The target was a putative phage associated protein: MTRLILPYPVSANRYWRIWRNRAVRSAEAAAYRETVRRIAQGAGAMPSEGAVAVYVRLIPKANKDGGANKTVIDLDNALKVALDALQGVAYHNDRQVRRIAAEYGGEPVAGGGLAVEVGELDEK

The starting binder was a nanobody, numbered sequentially along its chain: EVQLVESGGGLVQPGGSLRLSCAASGFTISDALMSWVRQAPGKGLEWIGRIDSDGDIKYNPSLKSLVTISRDNSKNTLYLQMNSLRAEDTATYYCAKIPVYSDDDWKNYDVIDYWGQGTTVTVSS

Predicted structure:
């Protein structure tokens, strides 16, 4: 089981851009993926060969008073970005992902964050 | 300010041994997940191993017989002992503070990874 804290995800609208009639990753996406790769490699994450479960918790950004910022990206957008950024890091292909859960939660932090857990599944 | 400074690199003959140090400041290393990672010329990052806040150590299976990670909490310093060095172990070696969460989510929400500048090890006759 791999447990990581990643930066607050870029919104899906800024992560993907249309270029020459194709959806491509933006420069922000490239930077986000590089940070995810660096953190995961530093933690010793290696791509799983089999089925995995992915759990994601979106940690709210802190306001100046320490409370949770009410403006948050949608969970499905955060999940889409997380799953893309973990490809090649926690698993080779997103078809390996057989269970997904996402929730808001955690104490607010400056800049927010994304808690990620990737567990290997025994398929029966 | 978090800082990590690696030292102890240099030229070593094949079969030799070397101990690298990583002096940490701005945080207590026993509270963090600390890792050693290397990058051979022209290659990507290769994880060597890590020690977490509980003192649990894990190694890259391909390097496990060659390396030992330790720390001295009184000196806030992480160590990497390398033995039986080969030419393929030539690389820049980095220590890193890696953000992870524990079951106690309220304590360790530093979302930034910190890396030293690295120390170069050359294994050559």
């Amino acid at each position: 089981m791999t447990r990581l804290i990643l930066p607050y995800p870029v919104s899906a609208n800024r992560y993907w851009r249309i270029w020459r009639n194709r959806a491509v990753r933006s420069a922000e996406a490239a930077a986000y993926r590089e940070t995810v790769r660096r953190i995961a490699q530093g933690a010793g994450a290696m791509p799983s060969e089999g089925a995995v479960a992915v759990y994601v918790r979106l940690i709210p950004k802190a306001n100046k008073d320490g409370g949770a910022n009410k403006t948050v990206i949608d969970l499905d957008n955060a999940l889409k970005v997380a799953l893309d950024a973990l490809q090649g890091v926690a698993y080779h292909n997103d078809r390996q992902v057989r269970r997904i859960a996402a929730e808001y939660g955690g104490e607010p932090v400056a800049g927010g964050g994304l808690a990620v857990e990737v567990g290997e599944l025994d398929e029966k | 300010e978090v800082q990590l400074v690696e030292s102890g690199g240099g030229l070593v003959q094949p079969g030799g041994s070397l101990r690298l140090s990583c002096a940490a400041s701005g945080f207590t290393i026993s509270d963090a997940l600390m890792s050693w990672v290397r990058q051979a010329p022209g290659k990507g990052l290769e994880w060597i191993g890590r020690i977490d806040s509980d003192g649990d150590i894990k190694y890259n299976p391909s390097l496990k017989s060659l390396v030992t990670i330790s720390r001295d909490n009184s000196k806030n310093t992480l160590y990497l002992q390398m033995n039986s060095l080969r030419a393929e172990d030539t690389a820049t070696y980095y220590c890193a503070k890696i953000p992870v969460y524990s079951d106690d989510d309220w304590k360790n929400y530093d979302v930034i990874d910190y890396w030293g500048q690295g120390t170069t090890v050359t294994v050559s006759s």

Every structure and every statement about binding below came from prediction, not from measurement.

The first variant was I98→L + V100→T + D105→W, all in the binder's CDR3 loop. I98 had rested on target G42 and A43, V100 had grazed target R3 and I5, and D105 had no steady partner. Predicted binding was about the same, and the starting design was retained. L98 covered the same helix residues, while T100 only brushed target I5 and W105 target E107, suggesting that little had been gained or lost.

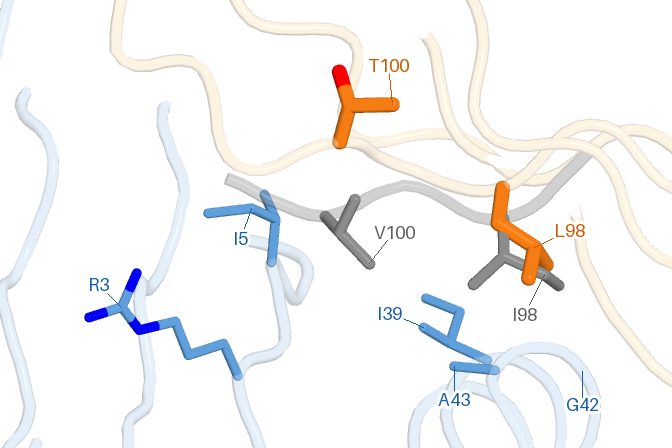
I98→L and V100→T near target R3, I5, G42 and A43, with old side chains gray, new ones orange and target residues blue. Throughout, dashed lines are the polar contacts of just the one model drawn; the text goes by what most predictions agree on, which may be fewer bonds.

Y101→N replaced a CDR3 ring that lay against R3, I5 and A115 on the target's strands. The swap was predicted to destabilize the complex severely and was dropped. No reliable binding pose emerged, probably because the short, polar asparagine could not cover the surface that tyrosine had.

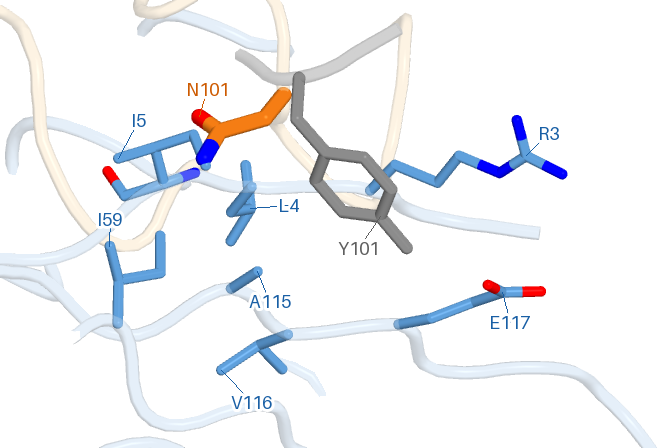
Y101→N, overlaid on the earlier design's pose, with target R3, I5 and A115.

V111→A shortened a CDR3 side chain that leaned on target I5. The modelled interface improved, making this the best design so far. Alanine sat in light contact with target I5, L6 and G112, and its smaller size may have let the loop settle more comfortably against the strand.

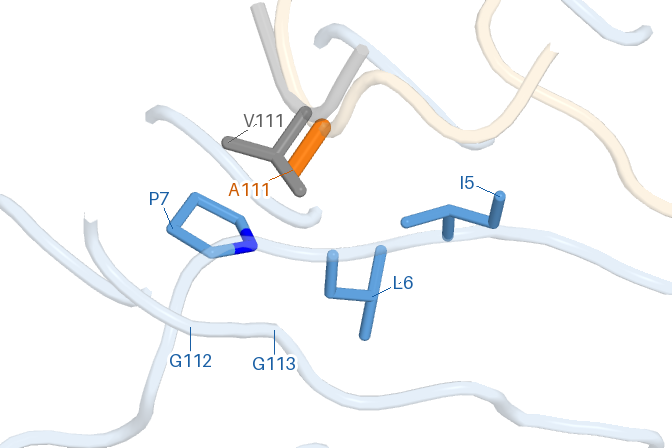
V111→A beside target I5, L6 and G112.

A111→I then put a larger, branched side chain where alanine had skimmed those three residues. This variant was predicted to bind worse, so alanine stayed. Isoleucine pressed on target I5 much as valine had. With both ranking below alanine, the position seemed to have little room for bulk.

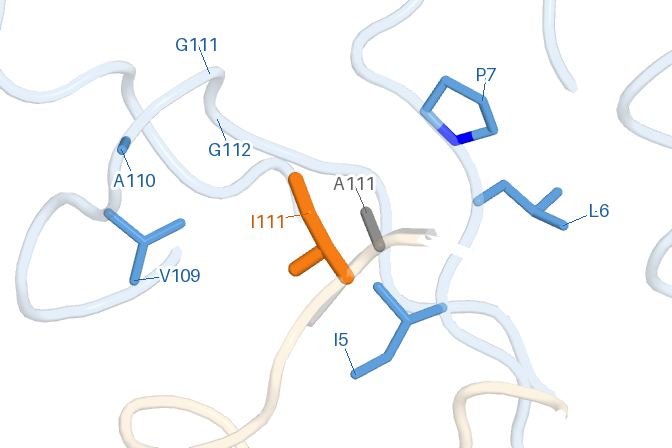
A111→I near target I5, L6 and P7.

Y109→L changed another CDR3 neighbor of target I5. The swap was computed to be roughly neutral and was not kept. Leucine held on to target I5 and also reached target V109, while the binder's W47 lost its packing against target G42. An aromatic ring was apparently dispensable here.

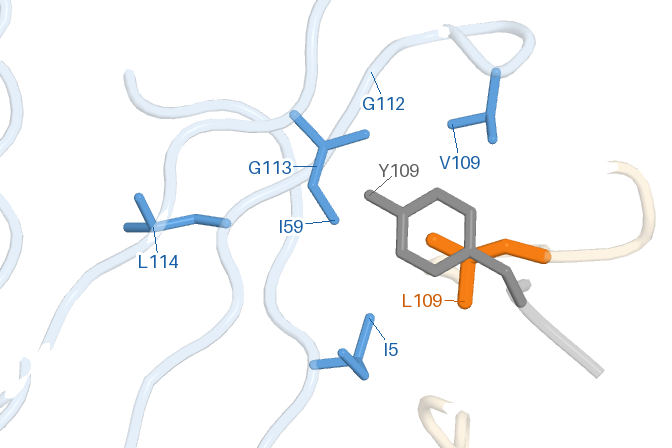
Y109→L with target I5, I59 and V109.

I98→Q placed an amide where the CDR3 isoleucine covered target G42 and A43. The modelled interface deteriorated sharply, and the swap was discarded. The binder could no longer be placed with confidence. Since leucine had been tolerated in the first variant, this end of the target helix probably needed a nonpolar cover, where glutamine would be buried without suitable hydrogen-bond partners.

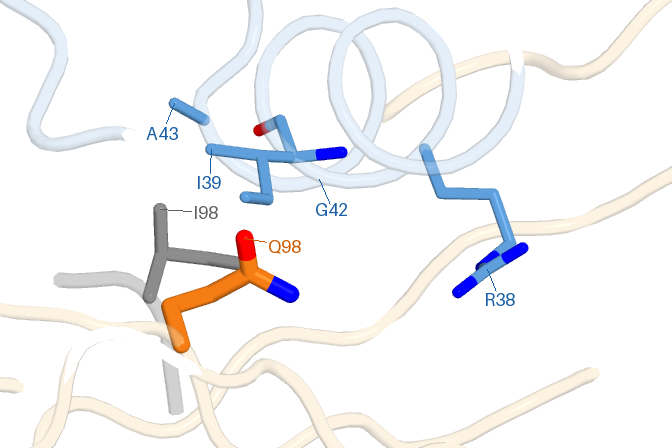
I98→Q with target R38, I39, G42 and A43.

S102→Y enlarged a CDR3 residue in glancing contact with target R3. Predicted binding hardly moved, and serine remained. Tyrosine made no more of that contact, so its ring probably added little buried surface.

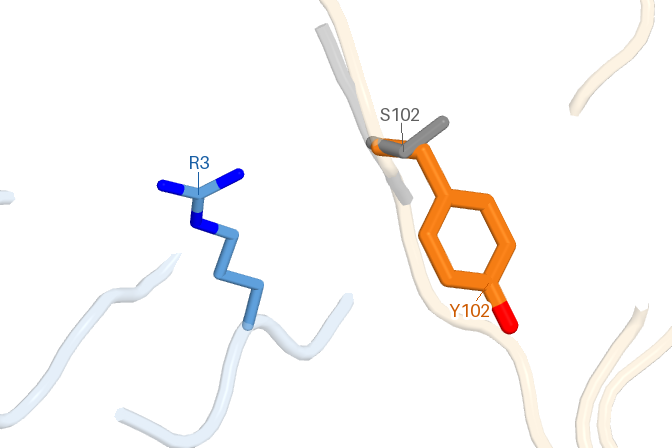
S102→Y beside target R3.

V100→I added one carbon to a CDR3 side chain that, in the best design so far, rested on target L4. The swap was computed to be unfavorable and was set aside. Isoleucine lost that packing and only grazed target R3 and I5, as though the extra bulk kept it from seating against the strand.

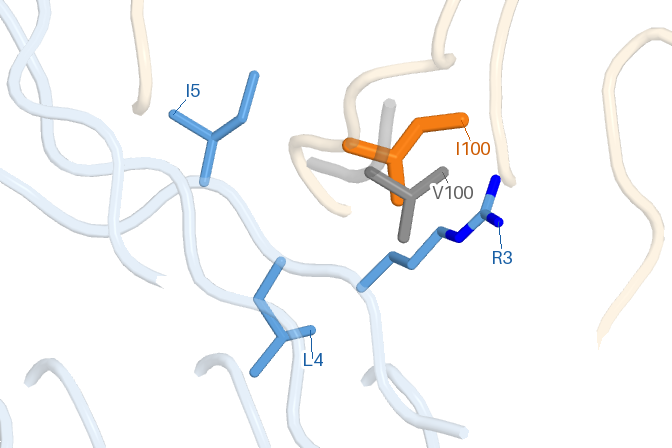
V100→I near target R3, L4 and I5.

A32→Y + Y101→W + D103→G combined one CDR1 swap with two in CDR3. A32 had no lasting contact, and D103 formed a salt bridge with target R3. Y101 shared a backbone hydrogen bond with that arginine and lay across target R3, L4, I5, A115 and V116. Together the swaps were predicted to stabilize the complex, and all three were carried forward.

W101 extended the packing to target Y55 and E117, and hydrogen-bonded to the target backbone at L4 and V116 in place of R3. Y32 still had no steady partner, and G103 gave up the salt bridge. In the binder's framework, L45 gained contact with target Q41 as W47 lost its packing on target G42. The broader indole ring was a plausible source of the gain, although no variant tested it alone.

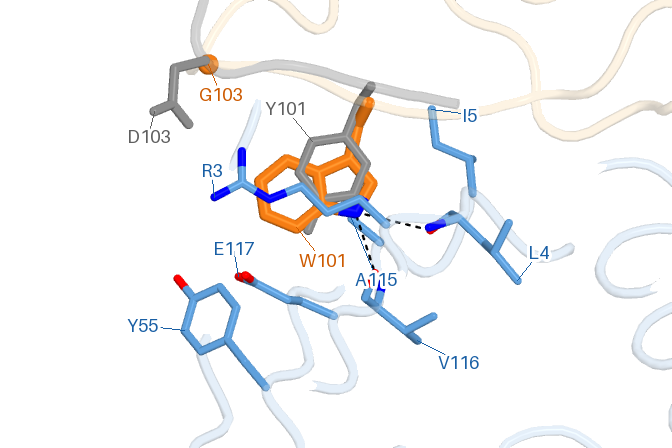
Y101→W and D103→G with target R3, L4, I5, Y55, A115, V116 and E117.

G103→D restored aspartate where glycine lightly touched target R3. The modelled interface was essentially unchanged, and glycine was kept. Aspartate also only brushed the arginine and did not re-form the salt bridge, suggesting that its removal had not driven the preceding gain.

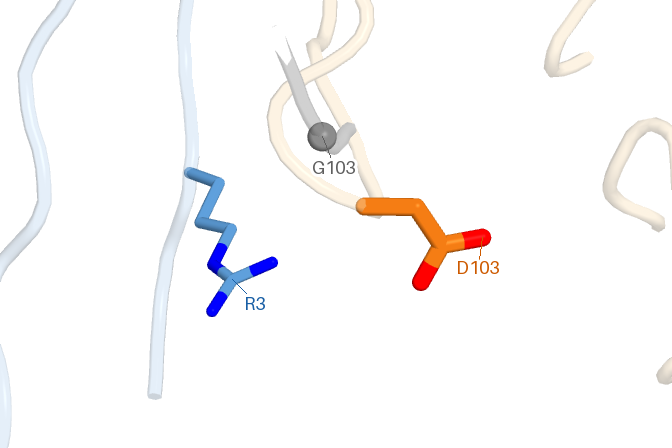
G103→D beside target R3.

D56→T altered a CDR2 residue with no steady hold on the target. The variant was predicted to bind about equally well and was not adopted. Threonine likewise found no partner. Elsewhere, binder R50 and W101 gained hydrogen bonds to the target backbone at A43 and R3, respectively, and binder V100 packed against that arginine, but these contacts brought no evident advantage.

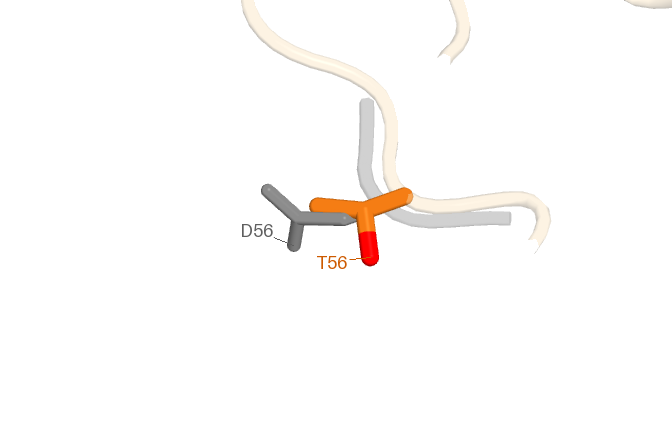
D56→T, with no target residue close enough to be drawn.

V100→A trimmed a CDR3 valine that by then only skimmed target R3, L4 and I5. This variant was predicted to bind better and became the best design so far. Alanine nestled against target L4, the backbones of binder W101 and G103 formed hydrogen bonds with target R3, and binder W106 gained packing on target I5. In exchange, W101 lost its contact with target Y55 and its hydrogen bonds to target L4 and V116. A smaller side chain probably let the loop lie closer to the strand, consistent with isoleucine's poorer showing and with the neutral variant that contained valine-sized threonine.

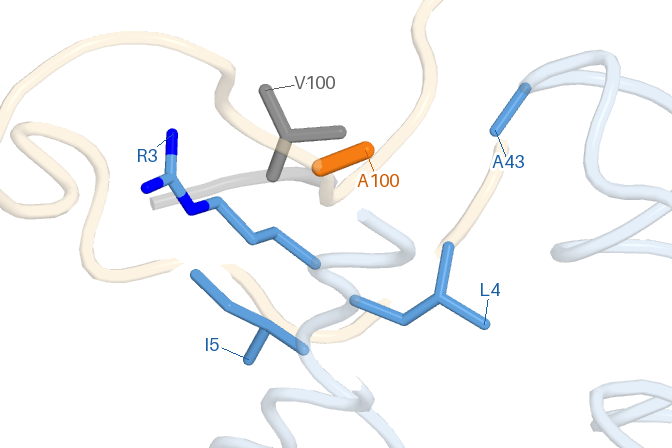
V100→A near target R3, L4, I5 and A43.

S35→L + G103→Y + A111→N enlarged three small residues. S35 in CDR1 had hydrogen-bonded to the backbone of target G42; in CDR3, G103 had bonded to target R3 and A111 had fitted against target I5 and L6. The combination was computed to be strongly unfavorable and was rejected. No dependable pose remained to show which swap was responsible. Loss of the serine hydroxyl and crowding at either CDR3 position were all possible causes.

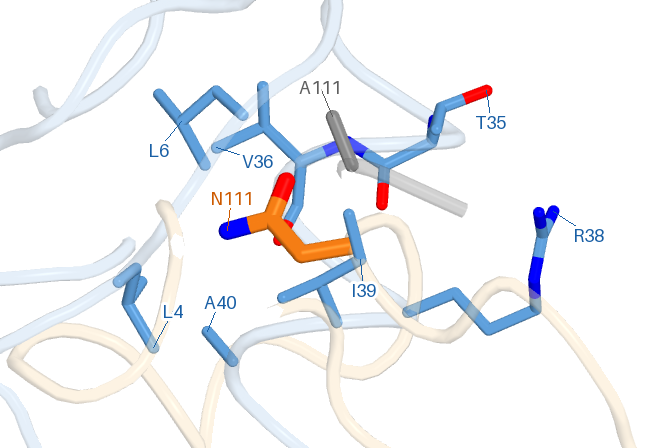
A111→N, overlaid on the earlier design's pose, with target L4, L6, R38 and I39.

W106→Q + N108→L + D113→L lay wholly within CDR3. W106 had spanned target I5, R57, I59 and A115, N108 had no regular contact, and D113 had formed a salt bridge with target R38 while touching target I39. The modelled interface deteriorated, and none of the swaps was kept. Q106 offered only a hydrogen bond to target R57, L108 grazed target I5, and L113 lay against target R38 and I39 without a complementary charge. Packing on target G42 passed from binder W115 to W47. The lost aromatic cover, the lost salt bridge or both may have explained the decline.

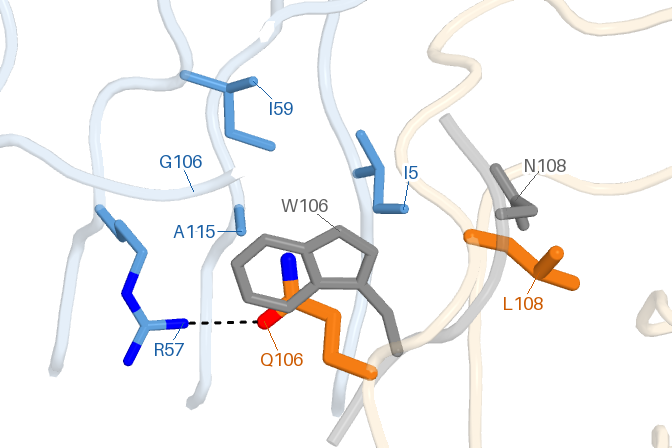
W106→Q and N108→L with target I5, R57, I59 and A115.

D105→G removed a CDR3 carboxylate that was paired with target R57. Predicted binding stayed about level, and aspartate was retained. Glycine made no steady contact, so the salt bridge seemed to contribute little, as is common for ion pairs exposed to water.

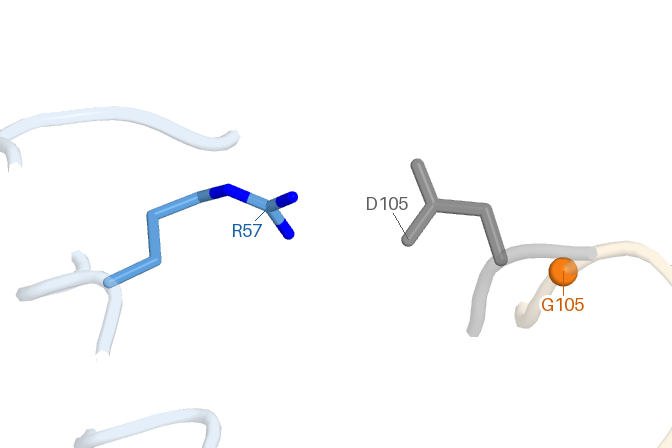
D105→G beside target R57.

The best design overall carried A32→Y + V100→A + Y101→W + D103→G + V111→A and was predicted to bind far better than the start, with a confidently modelled interface. Its sequence was: EVQLVESGGGLVQPGGSLRLSCAASGFTISDYLMSWVRQAPGKGLEWIGRIDSDGDIKYNPSLKSLVTISRDNSKNTLYLQMNSLRAEDTATYYCAKIPAWSGDDWKNYDAIDYWGQGTTVTVSS

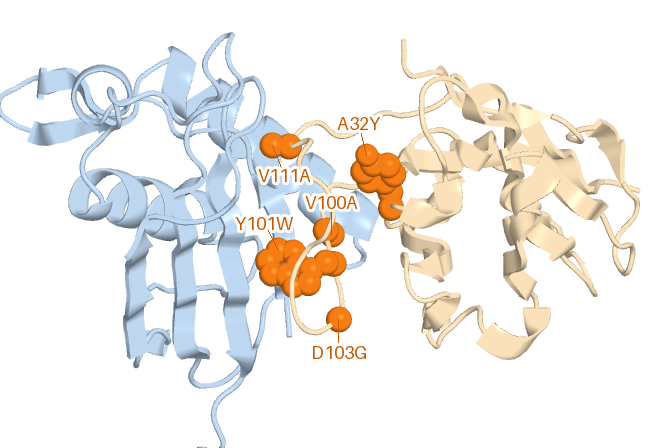
The whole final complex, with the target pale blue, the binder pale orange and the side chains that differ from the start as orange spheres.

The predictions favored a binder whose CDR3 ran along the target strand from R3 to L6, held by backbone hydrogen bonds from binder P99, W101 and G103. Large aromatics suited binder positions 101 and 106, where they covered target I5, A115 and their neighbors, although the evidence for tryptophan at each came from combined swaps. Positions 100 and 111 did best with alanine. Against the target helix, the favored arrangement was an aliphatic residue at binder position 98 over target G42 and A43, surrounded by the binder's framework residues L45, W47 and W115. It also retained the hydrogen bond from binder S35 to target G42 and the salt bridge from binder D113 to target R38, neither of which was tested alone.

The single swaps tried at binder positions 56, 102, 103, 105 and 109 made little computed difference. What the predictions disfavored was a polar amide at 98 or 101 and added bulk at 100 or 111.